The target is a bacterial ferredoxin, a member of a family of iron-sulfur electron carriers. Its binding site combines strand and loop residues, mostly near the C-terminus, and the binder is a nanobody (VHH).

Target sequence: METELKAAVASLGLEQYRRHIFLCADQTEAKCCAKEAGLAAWEFLKARLKELKLVGPEPLVFRTKANCLRVCVQGPVAVVYPEGVWYHSCHPPVLERIIQEHLIGGRVVTEFAFATNPHFGPA

Starting nanobody: QVQLQESGGGLVQAGGSLRLSCAASGNTIDTYEMGWYRQAPGKEREFVAGILVFTTKYADSVKGRFTISRDNAKNTVYLQMNSLKPEDTAVYYCAAYDALTRVYYWGQGTQVTVSS

The predicted pose of the binder on its target:
Amino acid sequence: METELKAAVASLGLEQYRRHIFLCADQTEAKCCAKEAGLAAWEFLKARLKELKLVGPEPLVFRTKANCLRVCVQGPVAVVYPEGVWYHSCHPPVLERIIQEHLIGGRVVTEFAFATNPHFGPA
Amino acid sequence: QVQLQESGGGLVQAGGSLRLSCAASGNTIDTYEMGWYRQAPGKEREFVAGILVFTTKYADSVKGRFTISRDNAKNTVYLQMNSLKPEDTAVYYCAAYDALTRVYYWGQGTQVTVSS
């Protein structure tokens, strides 16, 4: 493994976080919500996770901005892994609930959840 | 760690109904894939029904007759079994799958016997 990649793995805690939130923001075409609303949601998420010390070299959470998650209604849209729970209307107040209840607390914010992708069973 | 306890099994006449409960303790089950499995004598354990949040799936053999549901406040999952048939006779197991650890937790099972 190259030294620059090893440094990135360590500084970002890529092997240690528990949950990963993907947020649809900065779409080329503003189909799910206004582009400014998506970017505001993203900036809130970044700042809030940093403020709560959930990111860094020993993270609880990892975050990714996605230009599009293919669900182009009632945005901003987010998905949280590994559970695969999809959320609509992810403006800052909803993101705060997702952070506190799901990312930290291991509970689903059912009011804004619209899909899950379970694997059900051993085959 | 999650512990699962099934209840509600018993003897019932064909065409009847039963409701199984699976009470979880040790952790909340909100983010777990919860499921019911069954094993008849001499057969392998088979999937019956599953639920994650509000997404459900059913084995073809029980579709339209069985309904899985959950009550997060009680940390409990239910299996409503209607129009029961003798071939539904089995030990029914509750299972919880934790996507974070990729571990399955199992209850000890509850017997369901459907008489003709």

Residues are numbered sequentially along each chain, not by an antibody scheme. All structures and binding effects described here are computed, not measured. Each step makes two swaps in the parent sequence, the best design up to that point.

Binding-wise, the D30I/G50V variant of step 1 is predicted to be severely impaired. No reliable pose emerges. In the parent, CDR1 Asp30 lies against target Arg107, and CDR2 Gly50 grazes target Phe120. Isoleucine may forfeit a favorable charge pairing, or valine may crowd a tight space.

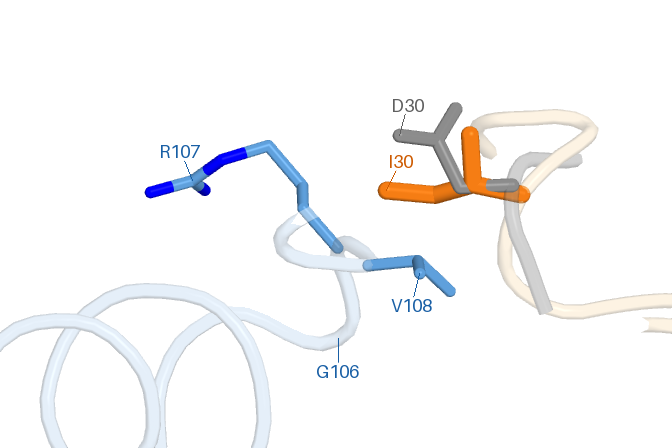
D30I overlaid on the parent's pose near target Gly106, Arg107 and Val108, with the old side chain gray, the new one orange and target residues blue. Each close-up shows one of several predicted models, with close polar atoms joined by dashes; only those that persist from model to model count as bonds in the text.

For E33K/Y104I, step 2 predicts a steep decline in affinity. The variant has no dependable placement. CDR1 Glu33 had hydrogen-bonded to the backbone of target His119 and Phe120, and CDR3 Tyr104 to that of target Gly121. Charge reversal is a plausible cause, since lysine cannot accept hydrogen bonds as glutamate does.

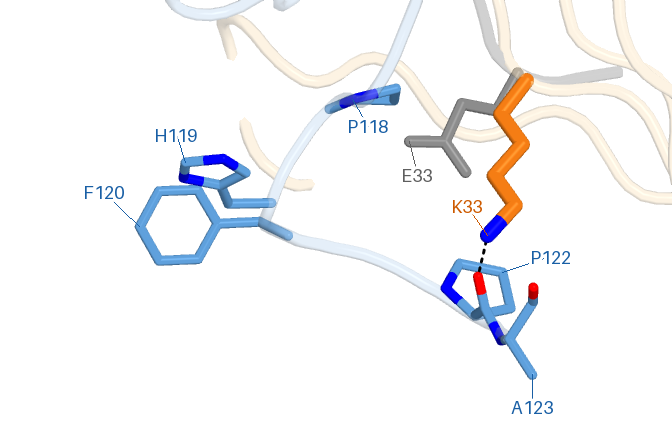
E33K near target Pro118, His119 and Phe120.

In step 3, D30E/Y104N leaves the modelled complex about as stable as before, and the parent sequence stays. Glu30 preserves the negative charge against target Arg107. Asn104 gives up the tyrosine's contacts with target Gly121 and Pro122, which suggests that these are dispensable.

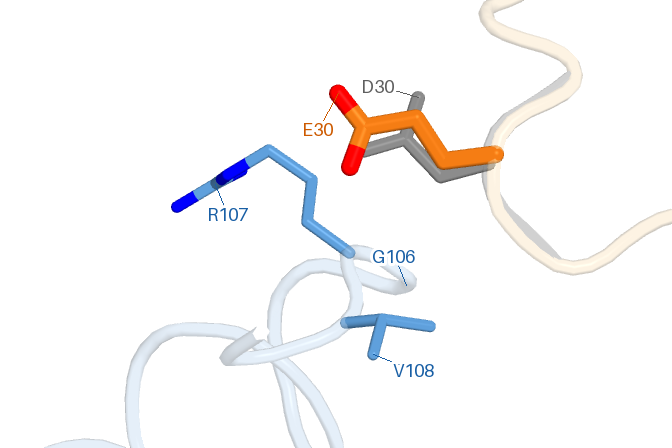
D30E near target Arg107.

With A99Q/L100M in step 4, predicted binding deteriorates. In CDR3, Gln99 only brushes target Pro82, where alanine had packed. Met100 keeps target Arg18 and Pro82 but loses Arg19. The longer, more flexible side chains may fit this patch less snugly.

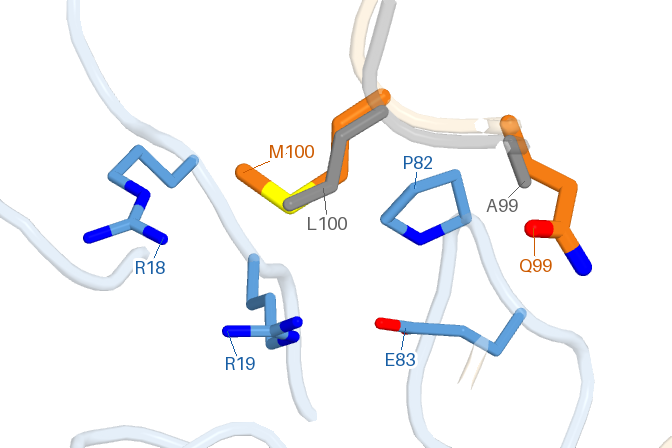
A99Q/L100M near target Arg18, Arg19, Pro82 and Glu83.

The L100V/Y104N variant of step 5 is improved in predicted binding and becomes the parent sequence. Val100 retains leucine's contacts with target Arg18, Arg19 and Pro82, while Asn104 makes no lasting contact. Binder Glu33 trades its hydrogen bond to target Phe120 for packing. These shifts do not readily explain the gain.

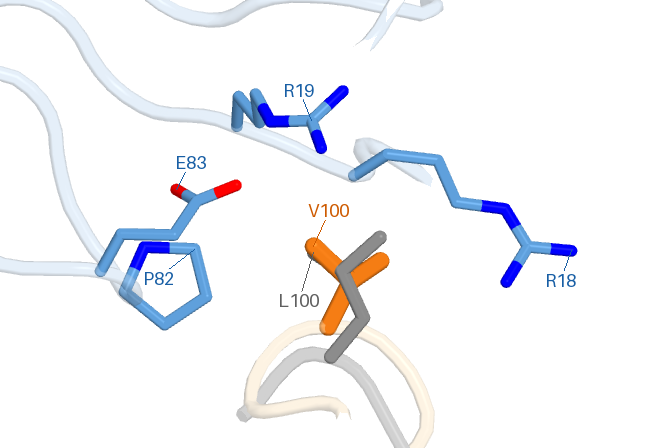
L100V near target Arg18, Arg19 and Pro82.

At step 6, computed affinity falls sharply with V53N/T55D. No credible pose is found. In CDR2, Val53 had packed against target Val108 and Thr116, while Thr55 hydrogen-bonded to Thr116 and touched Pro118. More polar replacements may be costly to bury on this largely nonpolar surface.

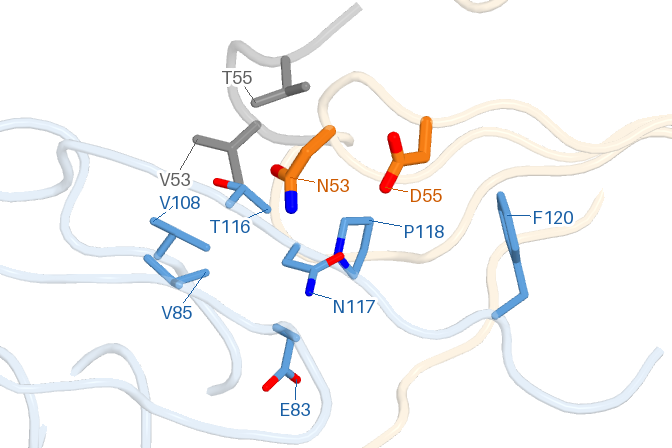
V53N/T55D near target Val108, Thr116 and Pro118.

In step 7, L52Y/V100L stabilizes the modelled complex, and both swaps are carried forward. CDR2 Tyr52 keeps leucine's contacts with target Thr116 and Pro118 and also reaches Glu83, Val85 and Phe120. Restored Leu100 touches the same residues as valine. Binder Tyr97 gains contact with target Phe120 and Gly121, while binder Asp30 and Thr31 loosen their hold. The ring's broader coverage is the likeliest explanation, though it is not tested alone.

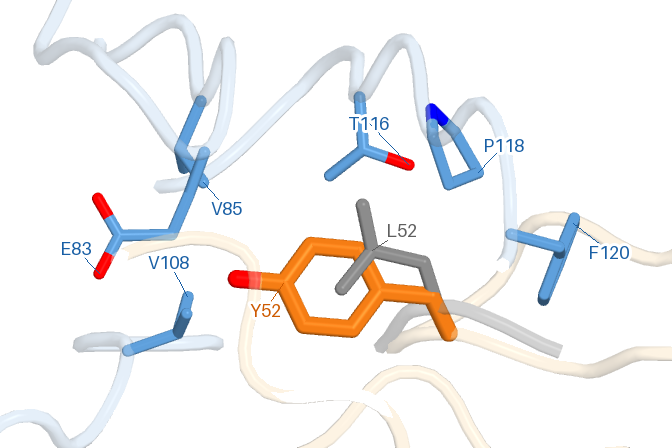
L52Y near target Glu83, Val85, Thr116, Pro118 and Phe120.

Under T28S/T31N in step 8, predicted binding holds steady, and the parent sequence is retained. Neither threonine nor serine at CDR1 position 28 engages the target. Thr31 had skimmed target Gly106, and Asn31 only skims Gly106 and Arg107, consistent with a tolerant edge of the interface.

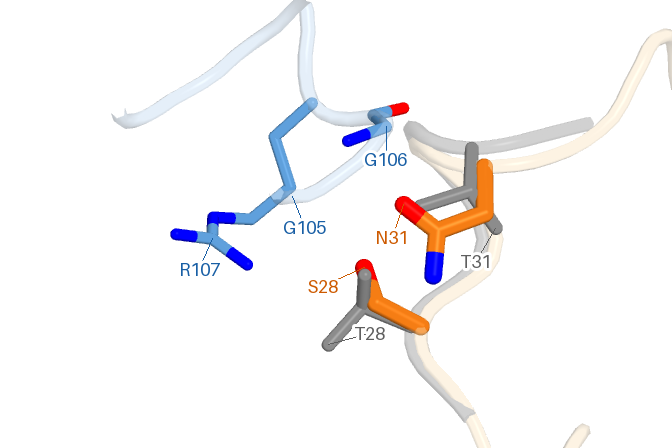
T28S/T31N near target Gly106 and Arg107.

Step 9's E33N/T55N variant is predicted to bind far more weakly. Its pose is unresolved. Asparagine is shorter than Glu33 and uncharged, so it may miss the backbone of target His119 and Phe120. It also replaces the Thr55 hydroxyl and methyl beside target Thr116 and Pro118. Either loss could be responsible.

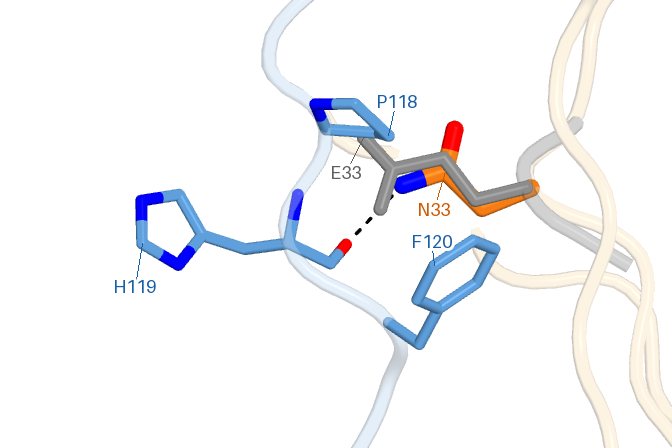
E33N near target Pro118, His119 and Phe120.

For Y52W/V53L in step 10, expected affinity declines from the parent's. Trp52 keeps most of tyrosine's partners but exchanges target Val85 for Val108. Leu53, like valine, packs on target Val108 and Thr116. Enlarging both neighbors may worsen the fit despite similar contacts.

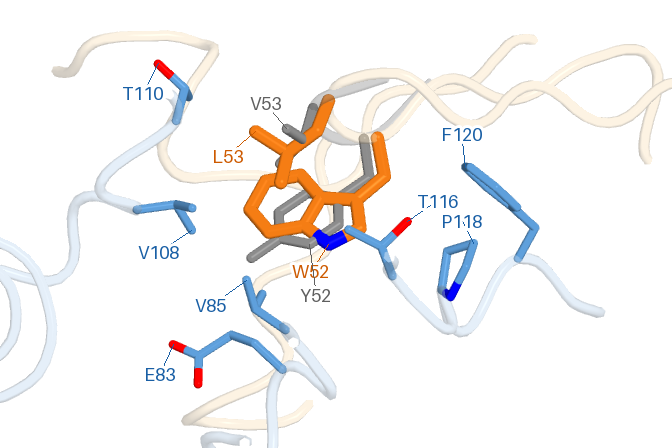
Y52W/V53L near target Val85, Val108 and Thr116.

In step 11, I51Y/T55K strongly destabilizes the modelled complex. No trustworthy pose remains. CDR2 Ile51 had only marginal contact with target Phe120, so tyrosine might disturb the loop itself. Lysine puts a long, charged chain where Thr55 bonded to target Thr116. Aspartate, asparagine and lysine here all accompany large losses, always with another swap.

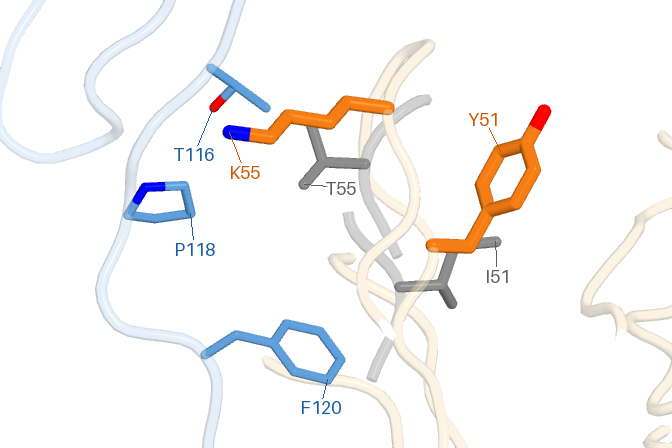
I51Y/T55K near target Thr116, Pro118 and Phe120.

With F54Y/Y97D in step 12, predicted binding deteriorates greatly. CDR2 Phe54 had lain along target Ala113 through Thr116. Tyr54 hydrogen-bonds to the backbone of target Thr110 and Ala113 but loses Ala115 and Thr116. In CDR3, Asp97 abandons tyrosine's packing on target Phe120 and Gly121. The new hydrogen bonds apparently cannot offset the lost packing.

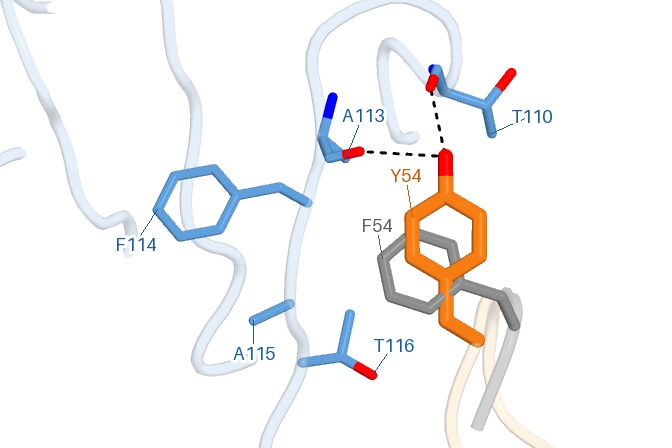
F54Y near target Thr110 and Ala113 through Thr116.

The Y52I/L100R variant of step 13 is heavily impaired in predicted binding. It cannot be placed with confidence. Isoleucine lacks the reach of Tyr52 across target Val85 and Phe120. Arginine at binder position 100 may be repelled by target Arg18 and Arg19, against which leucine had packed.

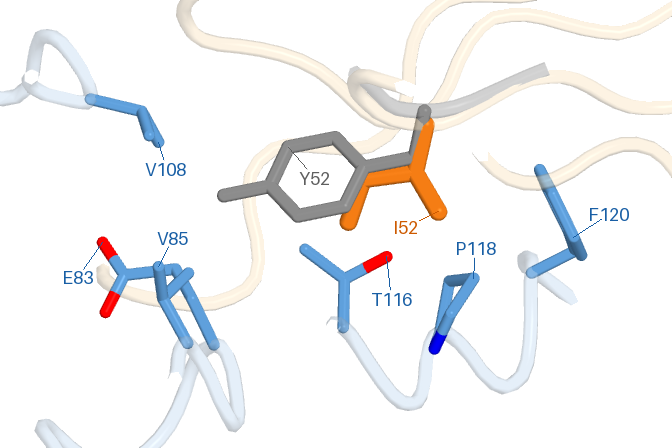
Y52I overlaid on the parent's pose near target Val85, Pro118 and Phe120.

At step 14, computed affinity drops far below the parent's with D30Y/Y52V. The pose is again uncertain. Binder Asp30 had no persistent contact left to lose, whereas valine removes the broadly engaged Tyr52 ring. Since leucine supported a pose at position 52, the β-branching of valine and isoleucine may matter as well as size.

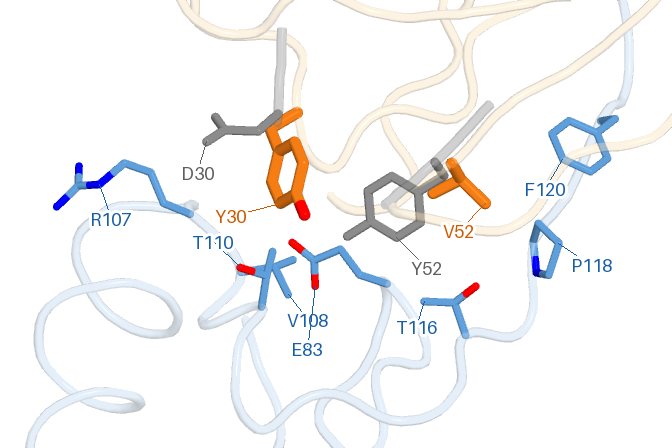
D30Y/Y52V near target Glu83, Arg107, Thr116 and Phe120.

In step 15, V103T/N104R stabilizes the modelled complex and gives the new parent sequence. CDR3 position 103 stays clear of the target. Asn104, by now hydrogen-bonded to the backbone of target Pro122, gives way to an arginine that lightly touches His119, Pro122 and Ala123. Binder Glu33 loses Phe120 but gains a hydrogen bond to the target His119 side chain, and framework Phe47 adds target Gly121. The benefit may be indirect, or reflect attraction to the target's C-terminal carboxylate.

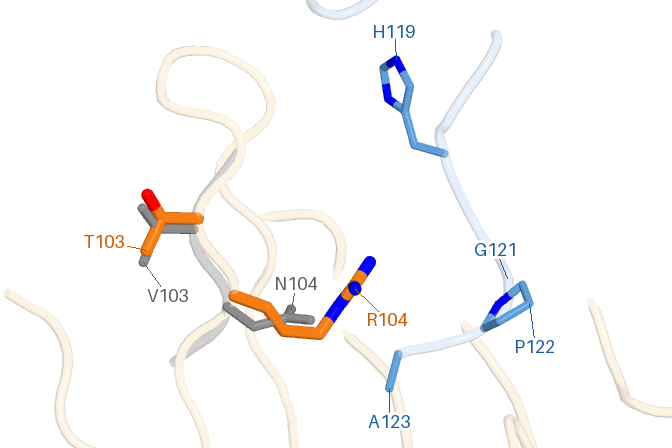
V103T/N104R near target His119, Pro122 and Ala123.

Under F54L/A99G in step 16, predicted binding deteriorates sharply. Leu54 keeps target Ala113 and Phe114 but, like tyrosine, loses Ala115 and Thr116. Gly99 lacks the methyl that packed on target Pro82 and Glu83, and binder Glu33 loses its bond to the His119 side chain. Both smaller residues probably leave the surface underfilled.

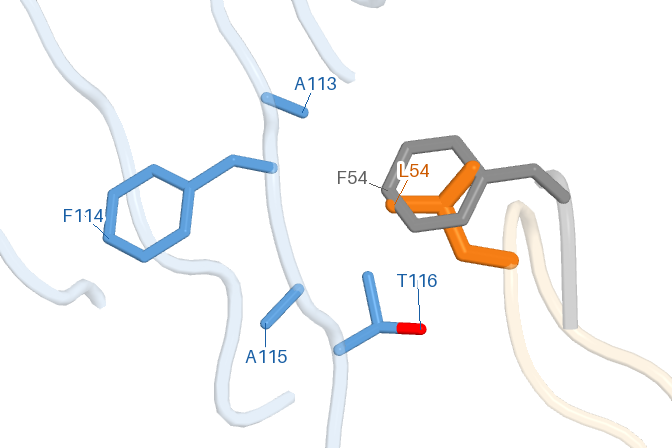
F54L near target Ala113 through Thr116.

The best design comes from step 15. It differs from the start by L52Y/V103T/Y104R and is predicted to bind far better, with a confidently modelled interface.

Final nanobody: QVQLQESGGGLVQAGGSLRLSCAASGNTIDTYEMGWYRQAPGKEREFVAGIYVFTTKYADSVKGRFTISRDNAKNTVYLQMNSLKPEDTAVYYCAAYDALTRTRYWGQGTQVTVSS

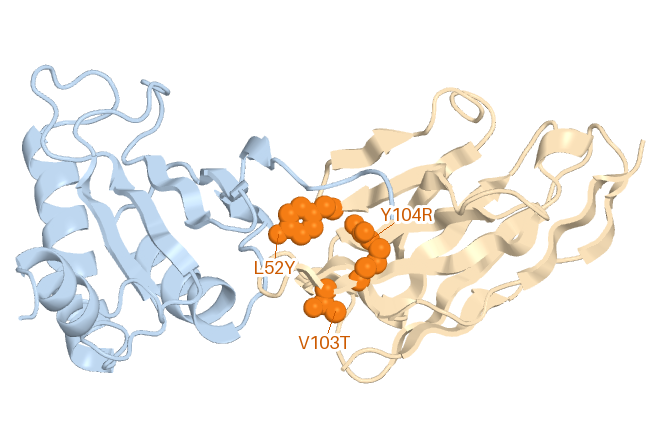
The final complex, with the target pale blue, the binder pale orange and side chains that differ from the start as orange spheres.

Overall, the predictions favor a closely fitted CDR2, although paired swaps leave individual contributions inferred. Tyr52 spans the target from Glu83 and Val85 to Phe120, compact Val53 meets Val108, Phe54 covers Ala113 through Thr116, and Thr55 hydrogen-bonds to Thr116. The target's C-terminal loop appears to suit an acidic Glu33 at His119, surrounded by binder aromatics Tyr37, Phe47, Tyr97 and Trp106. Near target Pro82, Arg18 and Arg19, the favored residues are a small Ala99 and a nonpolar leucine or valine at 100.

Binder positions 28, 31, 103 and 104 appear more permissive, with threonine at 103 and arginine at 104 favored together. The predictions argue against removing the acid at 30 or 33, replacing Phe54 or Thr55, β-branched or oversized residues at 52, and positive charge at 100.